Engineer: This site mixes exposed aromatic and aliphatic side chains with acidic and basic ones, so a binder has to cover greasy surface without leaving buried charges unpaired. The target is a bacterial DUF5678 domain-containing protein, and the binder is a nanobody, numbered sequentially rather than by an antibody scheme.

Target: MLKRGTPEFERYWEDQEWALDHYTELMAQYLDQWVAVVNKQVVAAGEGIKEARRVAKEKTGEEHIPVIFLEGSFRVY

Starting nanobody: QVQLVESGGGSVQAGGSLRLSCAASGNGASDFDLGWFRQGPGKEREGVASIDKLFGLTYYTDSVKGRFTISQDNAKNTIYLQMNSLKPEDTAMYFCAGVQWFRYRGKILLRPHYWGRGTQVTVSS

Co-folded model of the target and the binder:
Amino acid sequence: MLKRGTPEFERYWEDQEWALDHYTELMAQYLDQWVAVVNKQVVAAGEGIKEARRVAKEKTGEEHIPVIFLEGSFRVY
Amino acid sequence: QVQLVESGGGSVQAGGSLRLSCAASGNGASDFDLGWFRQGPGKEREGVASIDKLFGLTYYTDSVKGRFTISQDNAKNTIYLQMNSLKPEDTAMYFCAGVQWFRYRGKILLRPHYWGRGTQVTVSS
């Protein structure tokens, strides 16, 4: 089964969607950074994806955390 | 930095098959999913297929469903695209990309962060 109906699976995508819905606002604070999102809040940010994810995991205990890069100039068609 | 190397492109007649490969290497390569995009003459680049590492989900654009199959070898950090029943409209430069998957309003979106140089696929009638 590729898809799982668990709360953890759905929260991952909900947190990611929250970040996309707030992308402009997040970009104002975190330009050129990776932000880790848990429960619709930024819990860590940094210039490295692994470090942002690691810090977020330490703070929250969540195993699977969406991490989104905020960029204004990196756009692909 | 991440490097993506495509291979397997070429020329075939309609109805034929090709198998593309993309090997990813370098610092940070394991942090991204891999996917295939293509750009045909006079067209915008479009997503073709991707496989997500976290959940094992697959994405295909509608025009290739049932004809193309994506697979992965995680030990080699490599993805493959088996392209069967090729049509002239599949003619394009095919690019491997390091991507992040998004699920937004019921749709799968692929956000590329890294690109390969591309491999040409030409399908003649």

Analyst: The structures and all effects on binding are computed predictions, not measurements. Each mutant is built on and compared with the working design, the best one so far.

Engineer: What does F32D/F55M do to binding?

Analyst: It reduces predicted binding, so the starting design stays. In CDR1, aspartate loses the packing F32 has against target W34, and binder Q100 loses that contact too. In CDR2, methionine still meets target F9, Y12 and W13 and adds L2. Uncovering W34 is a plausible cost, though neither mutation is isolated.

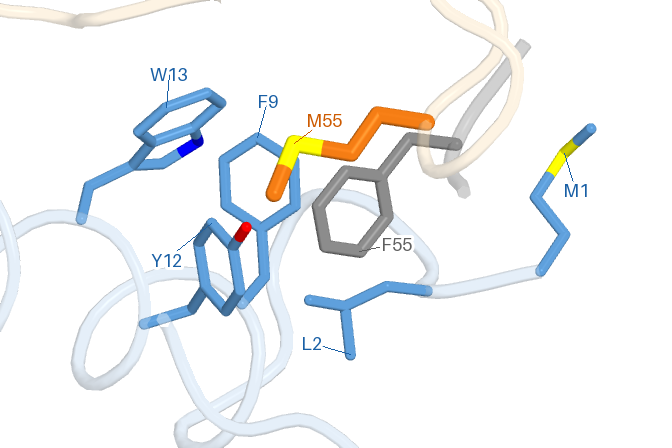
F55M beside target L2, F9, Y12 and W13, with the old side chain gray, the new one orange and target residues blue. These views use one predicted model apiece and draw its polar contacts as dashes; the text counts only contacts that most of the models share.

Engineer: Is G56D harmful or helpful?

Analyst: Helpful, by prediction, and it enters the working design. The CDR2 glycine has no lasting contact, whereas aspartate rests against target M1, and binder L54 now reaches target L2. Engaging the target's N-terminus may explain the gain.

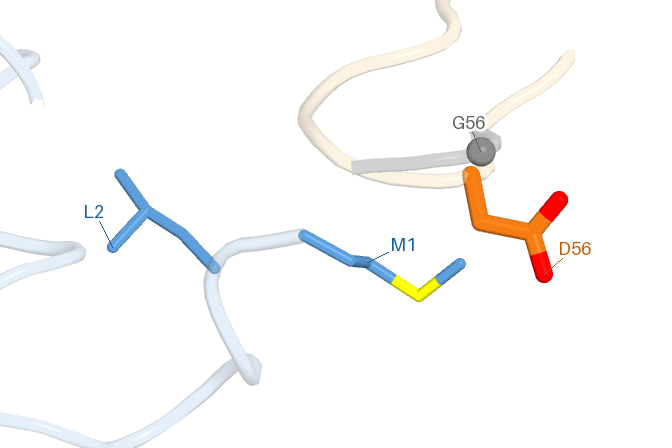
G56D with target M1 and L2.

Engineer: Does R103L bind more tightly or more loosely?

Analyst: Neither; it is predicted to bind about as well, and is not kept. Leucine gives up this CDR3 position's salt bridge to target E10 but retains the packing on W13 and the backbone hydrogen bond to Q16. The charge seems dispensable.

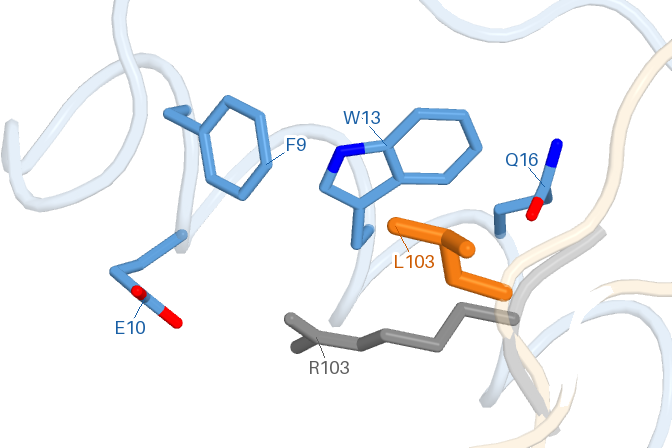
R103L with target F9, E10, W13 and Q16.

Engineer: Is F32Y/R105Y a stronger binder or a weaker one?

Analyst: A weaker one, as modelled. Y32 touches target I49 as well as W34. Y105 exchanges salt bridges to target E17 and D21 for packing and hydrogen bonds with the same pair. These contacts don't reveal which mutation hurts.

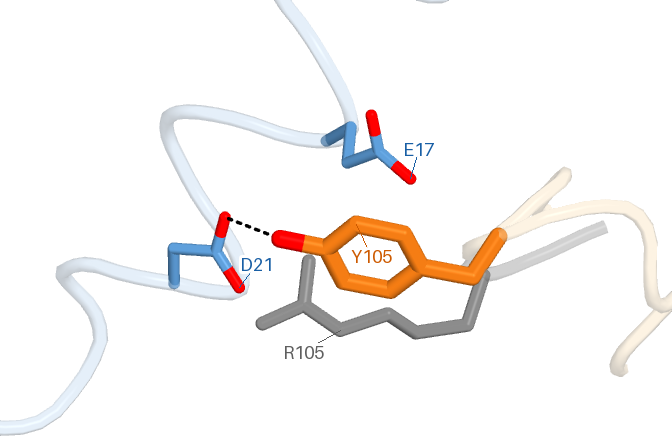
R105Y with target E17 and D21.

Engineer: Where does R103L/R105Y stand against the working design?

Analyst: Level in predicted binding, so it is not adopted. The salt bridges to target E10, E17 and D21 go, but L103 still covers target W13, and Y105 hydrogen-bonds to E17 and D21. Since R103L alone is also level, tyrosine appears to be a fair substitute at 105.

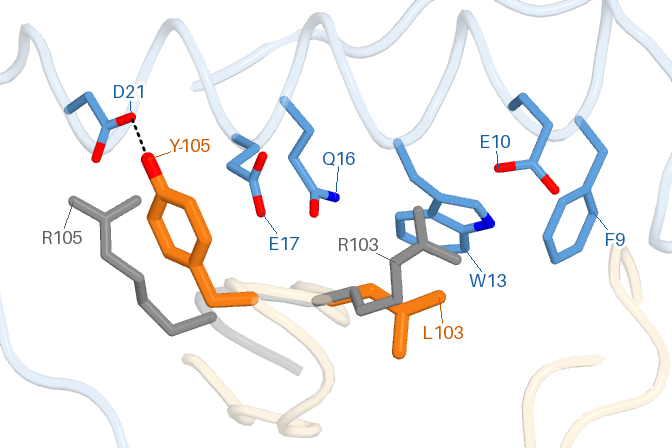
R103L/R105Y with target E10, W13, E17 and D21.

Engineer: Summarise the effect of W101L/P112I.

Analyst: Greatly reduced predicted binding. Leucine loses the backbone hydrogen bond from W101 to target Q16 and only grazes W13 and Q16. Isoleucine sits more firmly on target Y77 than proline does. Either mutation could disturb the shape of CDR3.

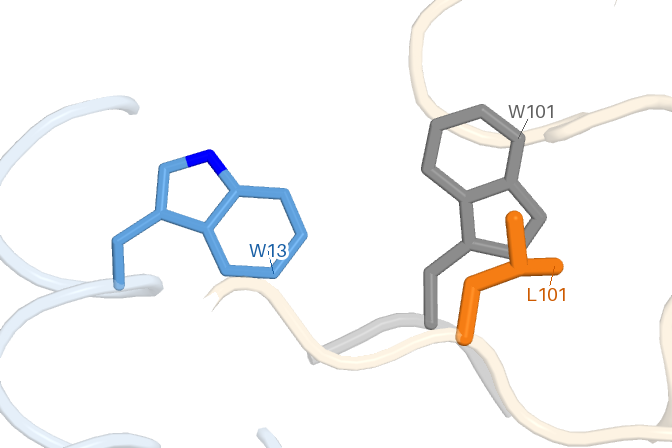
W101L with target W13.

Engineer: Does F32W/R105K help or harm?

Analyst: It harms predicted binding badly. Tryptophan keeps the contact with target W34. Lysine, although still positive, loses the salt bridges to target E17 and D21, leaving a backbone hydrogen bond to E17. It may be unable to span both acids as arginine does, though the bulkier ring at 32 could also matter.

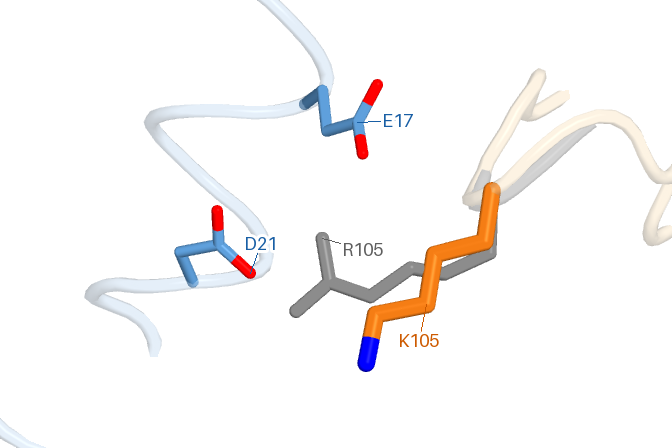
R105K with target E17 and D21.

Engineer: Is binding tighter or looser with D31A/Y104K?

Analyst: Much looser, in the prediction. Alanine gives up the salt bridge to target K50. Y104 lies across target E17, L20 and D21 and hydrogen-bonds to D21, whereas lysine offers only a salt bridge to D21. That new charge pair apparently cannot repay the combined losses.

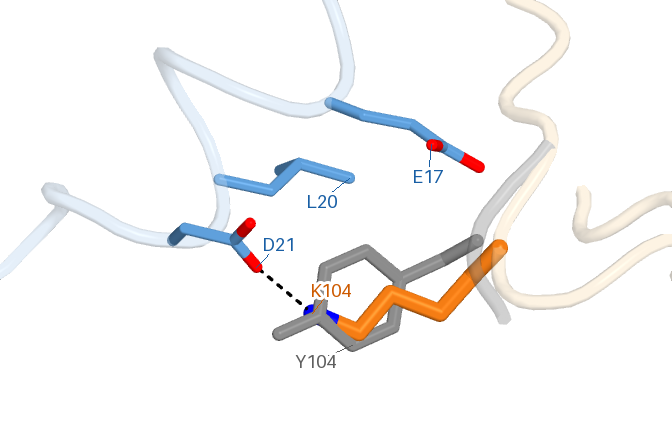
Y104K with target E17, L20 and D21.

Engineer: Which describes D56Y/Y104L, stronger or weaker?

Analyst: Weaker, as computed. Y56 lets go of target M1, and binder L54 loses its hold on target L2. L104 touches target E17 but not L20 or D21, and has no hydroxyl to donate a hydrogen bond. Both loops lose contacts, so both may contribute.

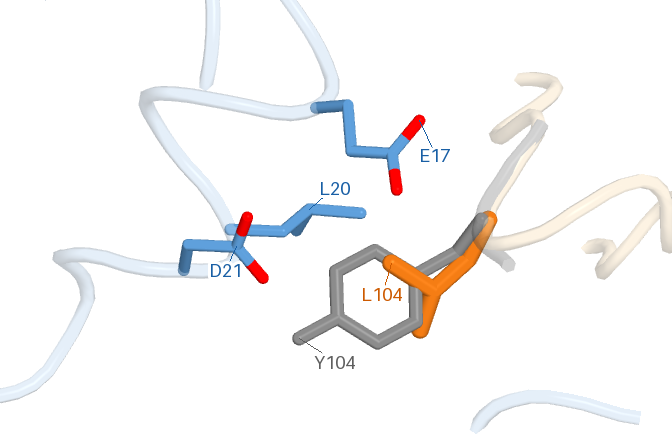
Y104L with target E17, L20 and D21.

Engineer: Where does R103P/R105K place?

Analyst: Far behind the working design in predicted binding. Proline touches target W13 and Q16 but loses the E10 salt bridge and the backbone hydrogen bond to Q16, consistent with its lack of an amide hydrogen. Lysine again fails to bridge target E17 and D21, so proline's share is unclear.

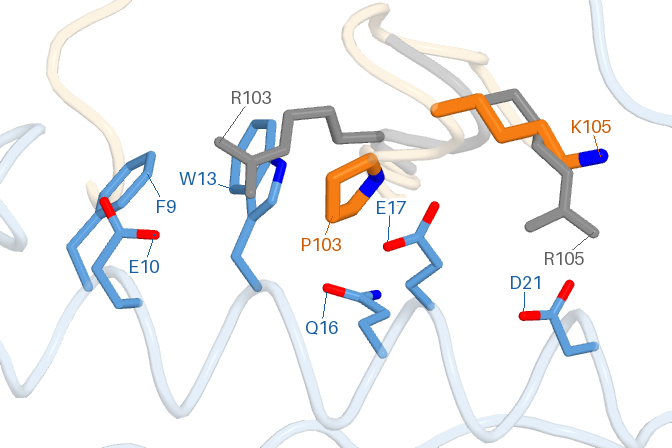
R103P/R105K with target E10, W13, Q16, E17 and D21.

Engineer: What is the consequence of F32Y alone?

Analyst: Reduced predicted binding. Both rings lie against target W34, so the contacts don't explain it. One possibility is that the hydroxyl sheds water without finding a partner in this setting.

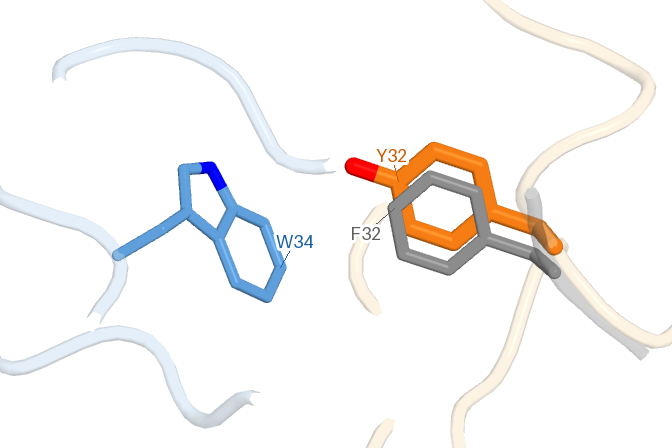
F32Y with target W34.

Engineer: Is D52S/R105Y harmful or helpful?

Analyst: Helpful, the prediction says, and both mutations join G56D. Y105 again replaces salt bridges with packing and hydrogen bonds at target E17 and D21, while binder E44 gains a salt bridge to target R75. Neither residue at 52 has a stable target contact. Because R105Y looks neutral alongside R103L, serine may help indirectly, but it is not tested alone.

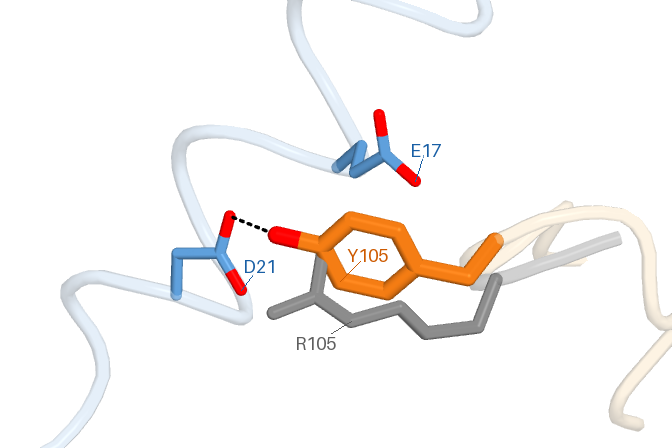
R105Y with target E17 and D21.

Engineer: Does L54V/W101I hold the target more tightly or more loosely?

Analyst: Neither; expected binding is similar, and the working design stays. Valine keeps the backbone hydrogen bond to target L2 and the contact with H64, but loses packing on L2 and Y12. Isoleucine drops the bond to target Q16 and only brushes W13. New contacts may compensate: binder D56, L57 and Q100 engage target L2, W13 and W34, respectively.

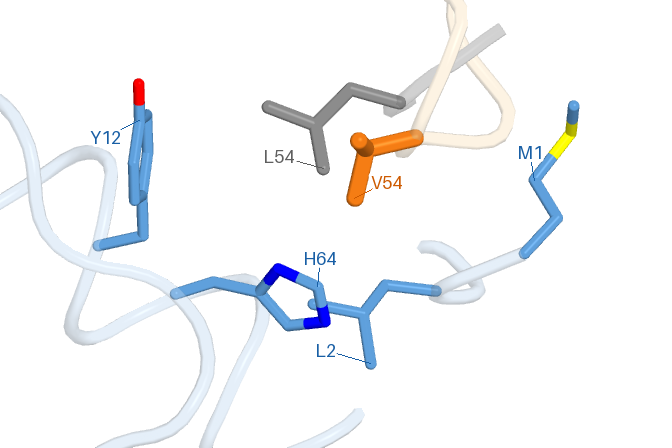
L54V with target L2, Y12 and H64.

Engineer: Is L57P/L109F stronger or weaker?

Analyst: Weaker, by prediction. Proline nearly loses the contact L57 makes with target R4, and phenylalanine meets target V76 just as leucine does. Binder Y105 also stops packing against target E17 and D21, so the disturbance may spread beyond the mutated sites.

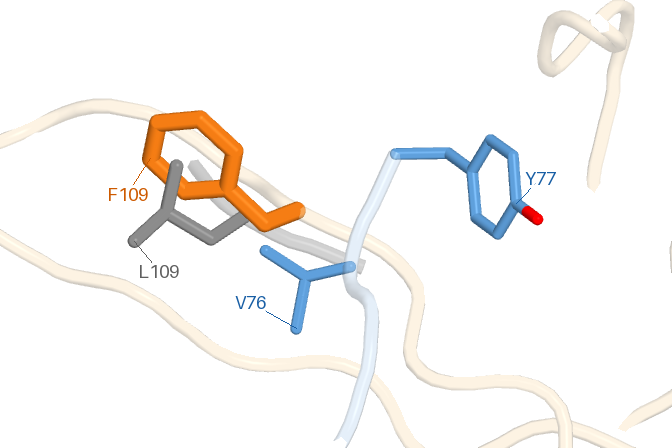
L109F with target V76 and Y77.

Engineer: How does F55A/L109R compare with the working design?

Analyst: It falls far behind in modelled binding. F55 nestles among target L2, F9, Y12 and W13, and alanine reaches only F9. Arginine keeps target V76 and adds Y77. Emptying that hydrophobic cluster is the likelier cause, although the mutations come together.

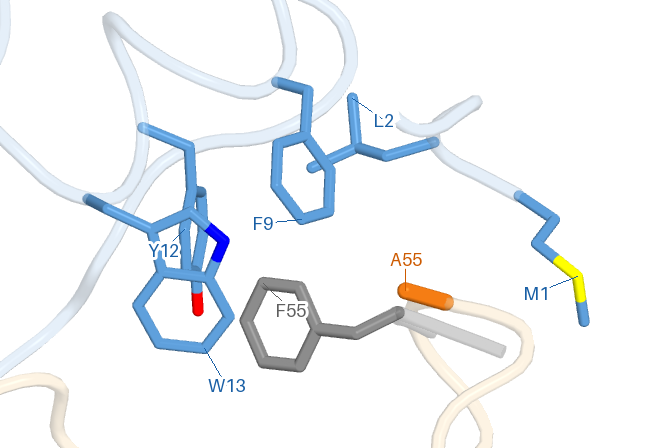
F55A with target L2, F9, Y12 and W13.

Engineer: Summarise what W101I/R103L does.

Analyst: It enhances predicted binding, and both are kept. I101 only skims target W13 and Q16. L103 loses the salt bridge to target E10 but covers F9 and W13 and makes a backbone hydrogen bond to Q16. Binder D56, L57 and Q100 again gain target L2, W13 and W34. Each mutation appears earlier in level mutants, so the benefit seems to depend on context, perhaps through repacking around W13.

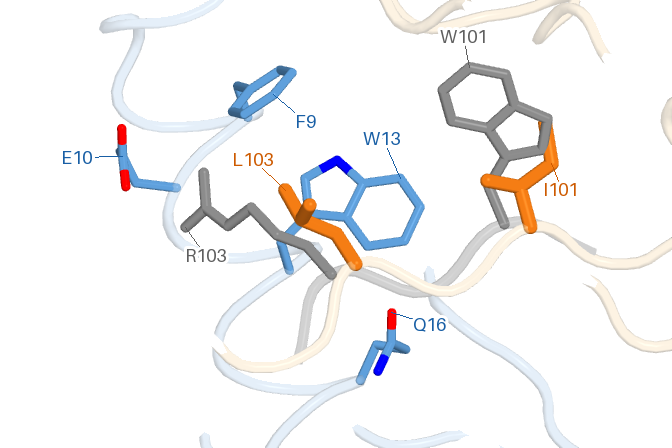
W101I/R103L with target F9, E10, W13 and Q16.

Engineer: Does L54M/L103F/Y104A harm or help?

Analyst: It is predicted to do considerable harm. Methionine adds packing on target L2 and Y12, and F103 keeps leucine's contacts. Alanine, however, scarcely reaches target E17 and L20 and loses D21, while binder D31 loses its salt bridges to target K50 and R53. The missing tyrosine is a reasonable suspect, since the other mutants lacking it also fall behind.

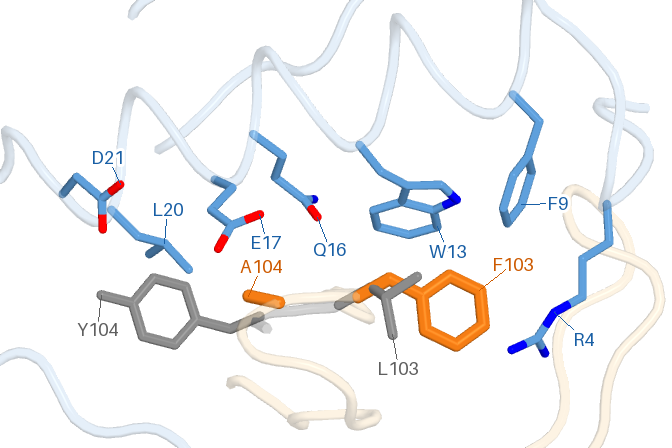
L103F/Y104A with target F9, W13, E17, L20 and D21.

Engineer: Does F32Y/L54V/R111N bind more tightly or more loosely?

Analyst: More tightly, as predicted, and all three are carried forward. Y32 adds target I49 to W34, and V54 adds packing on target L2. Asparagine abandons arginine's contacts with target Y23, F69, E71 and F74 for a hydrogen bond to the backbone of R75. Binder H113 now meets F69, and binder D56 forms a salt bridge with target K3. F32Y alone is unfavorable in an earlier design, and the gain can only be assigned to the combination.

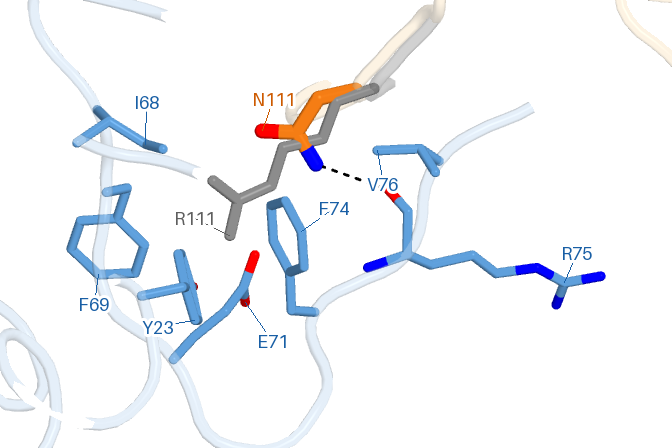
R111N with target Y23, F69, E71, F74 and R75.

Engineer: Is D56M/L103F a stronger or a weaker binder?

Analyst: A much weaker one, as computed, and it is dropped. Methionine touches target M1 but loses the K3 salt bridge and the backbone pairing with L2. Phenylalanine stays on target W13 but leaves F9. A loosened target N-terminus may be responsible, though F103 could contribute.

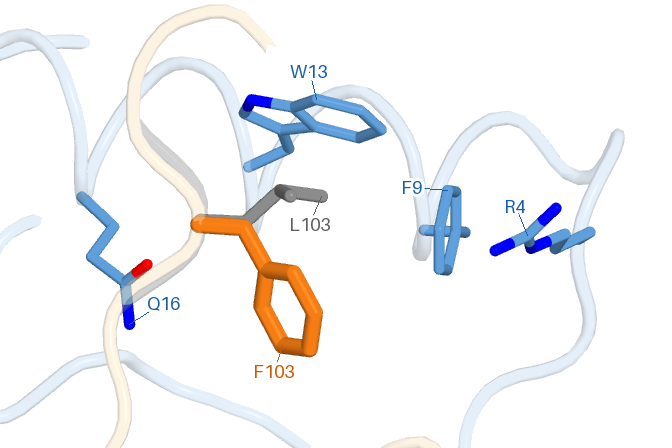
L103F with target R4, F9, W13 and Q16.

Engineer: Which design is best overall?

Analyst: The one carrying F32Y/D52S/L54V/G56D/W101I/R103L/R105Y/R111N. It is predicted to bind far better than the start, with a confidently modelled interface.

Its sequence: QVQLVESGGGSVQAGGSLRLSCAASGNGASDYDLGWFRQGPGKEREGVASISKVFDLTYYTDSVKGRFTISQDNAKNTIYLQMNSLKPEDTAMYFCAGVQIFLYYGKILLNPHYWGRGTQVTVSS

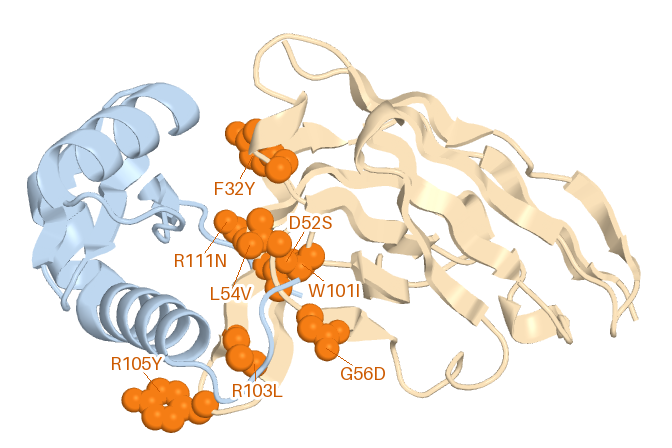
The final complex, with the target pale blue, the binder pale orange and side chains that differ from the start as orange spheres.

Engineer: What does this target want from a binder?

Analyst: The predictions favor hydrophobic cover over target F9 and W13, supplied by binder F55, L57 and L103. Along target E17, L20 and D21, they favor tyrosines at 104 and 105, which both pack and hydrogen-bond. Binder V54 and D56 pair with the backbone of target L2, and the aspartate suits target K3. An aromatic residue at 32 covers target W34, binder D31 pairs with target R53, and binder F102 contacts target L20, I68, F74 and V76. Binder residues 109 to 112 run along the target's C-terminus.

The predictions disfavor mutants that remove the ring at 32, 55 or 104, or that place lysine at 105, proline at 57 or 103, phenylalanine at 103, or a bulky neutral residue at 56, though this evidence comes from combined mutations. The arginine salt bridges at 103, 105 and 111 appear replaceable when packing and hydrogen bonds take over.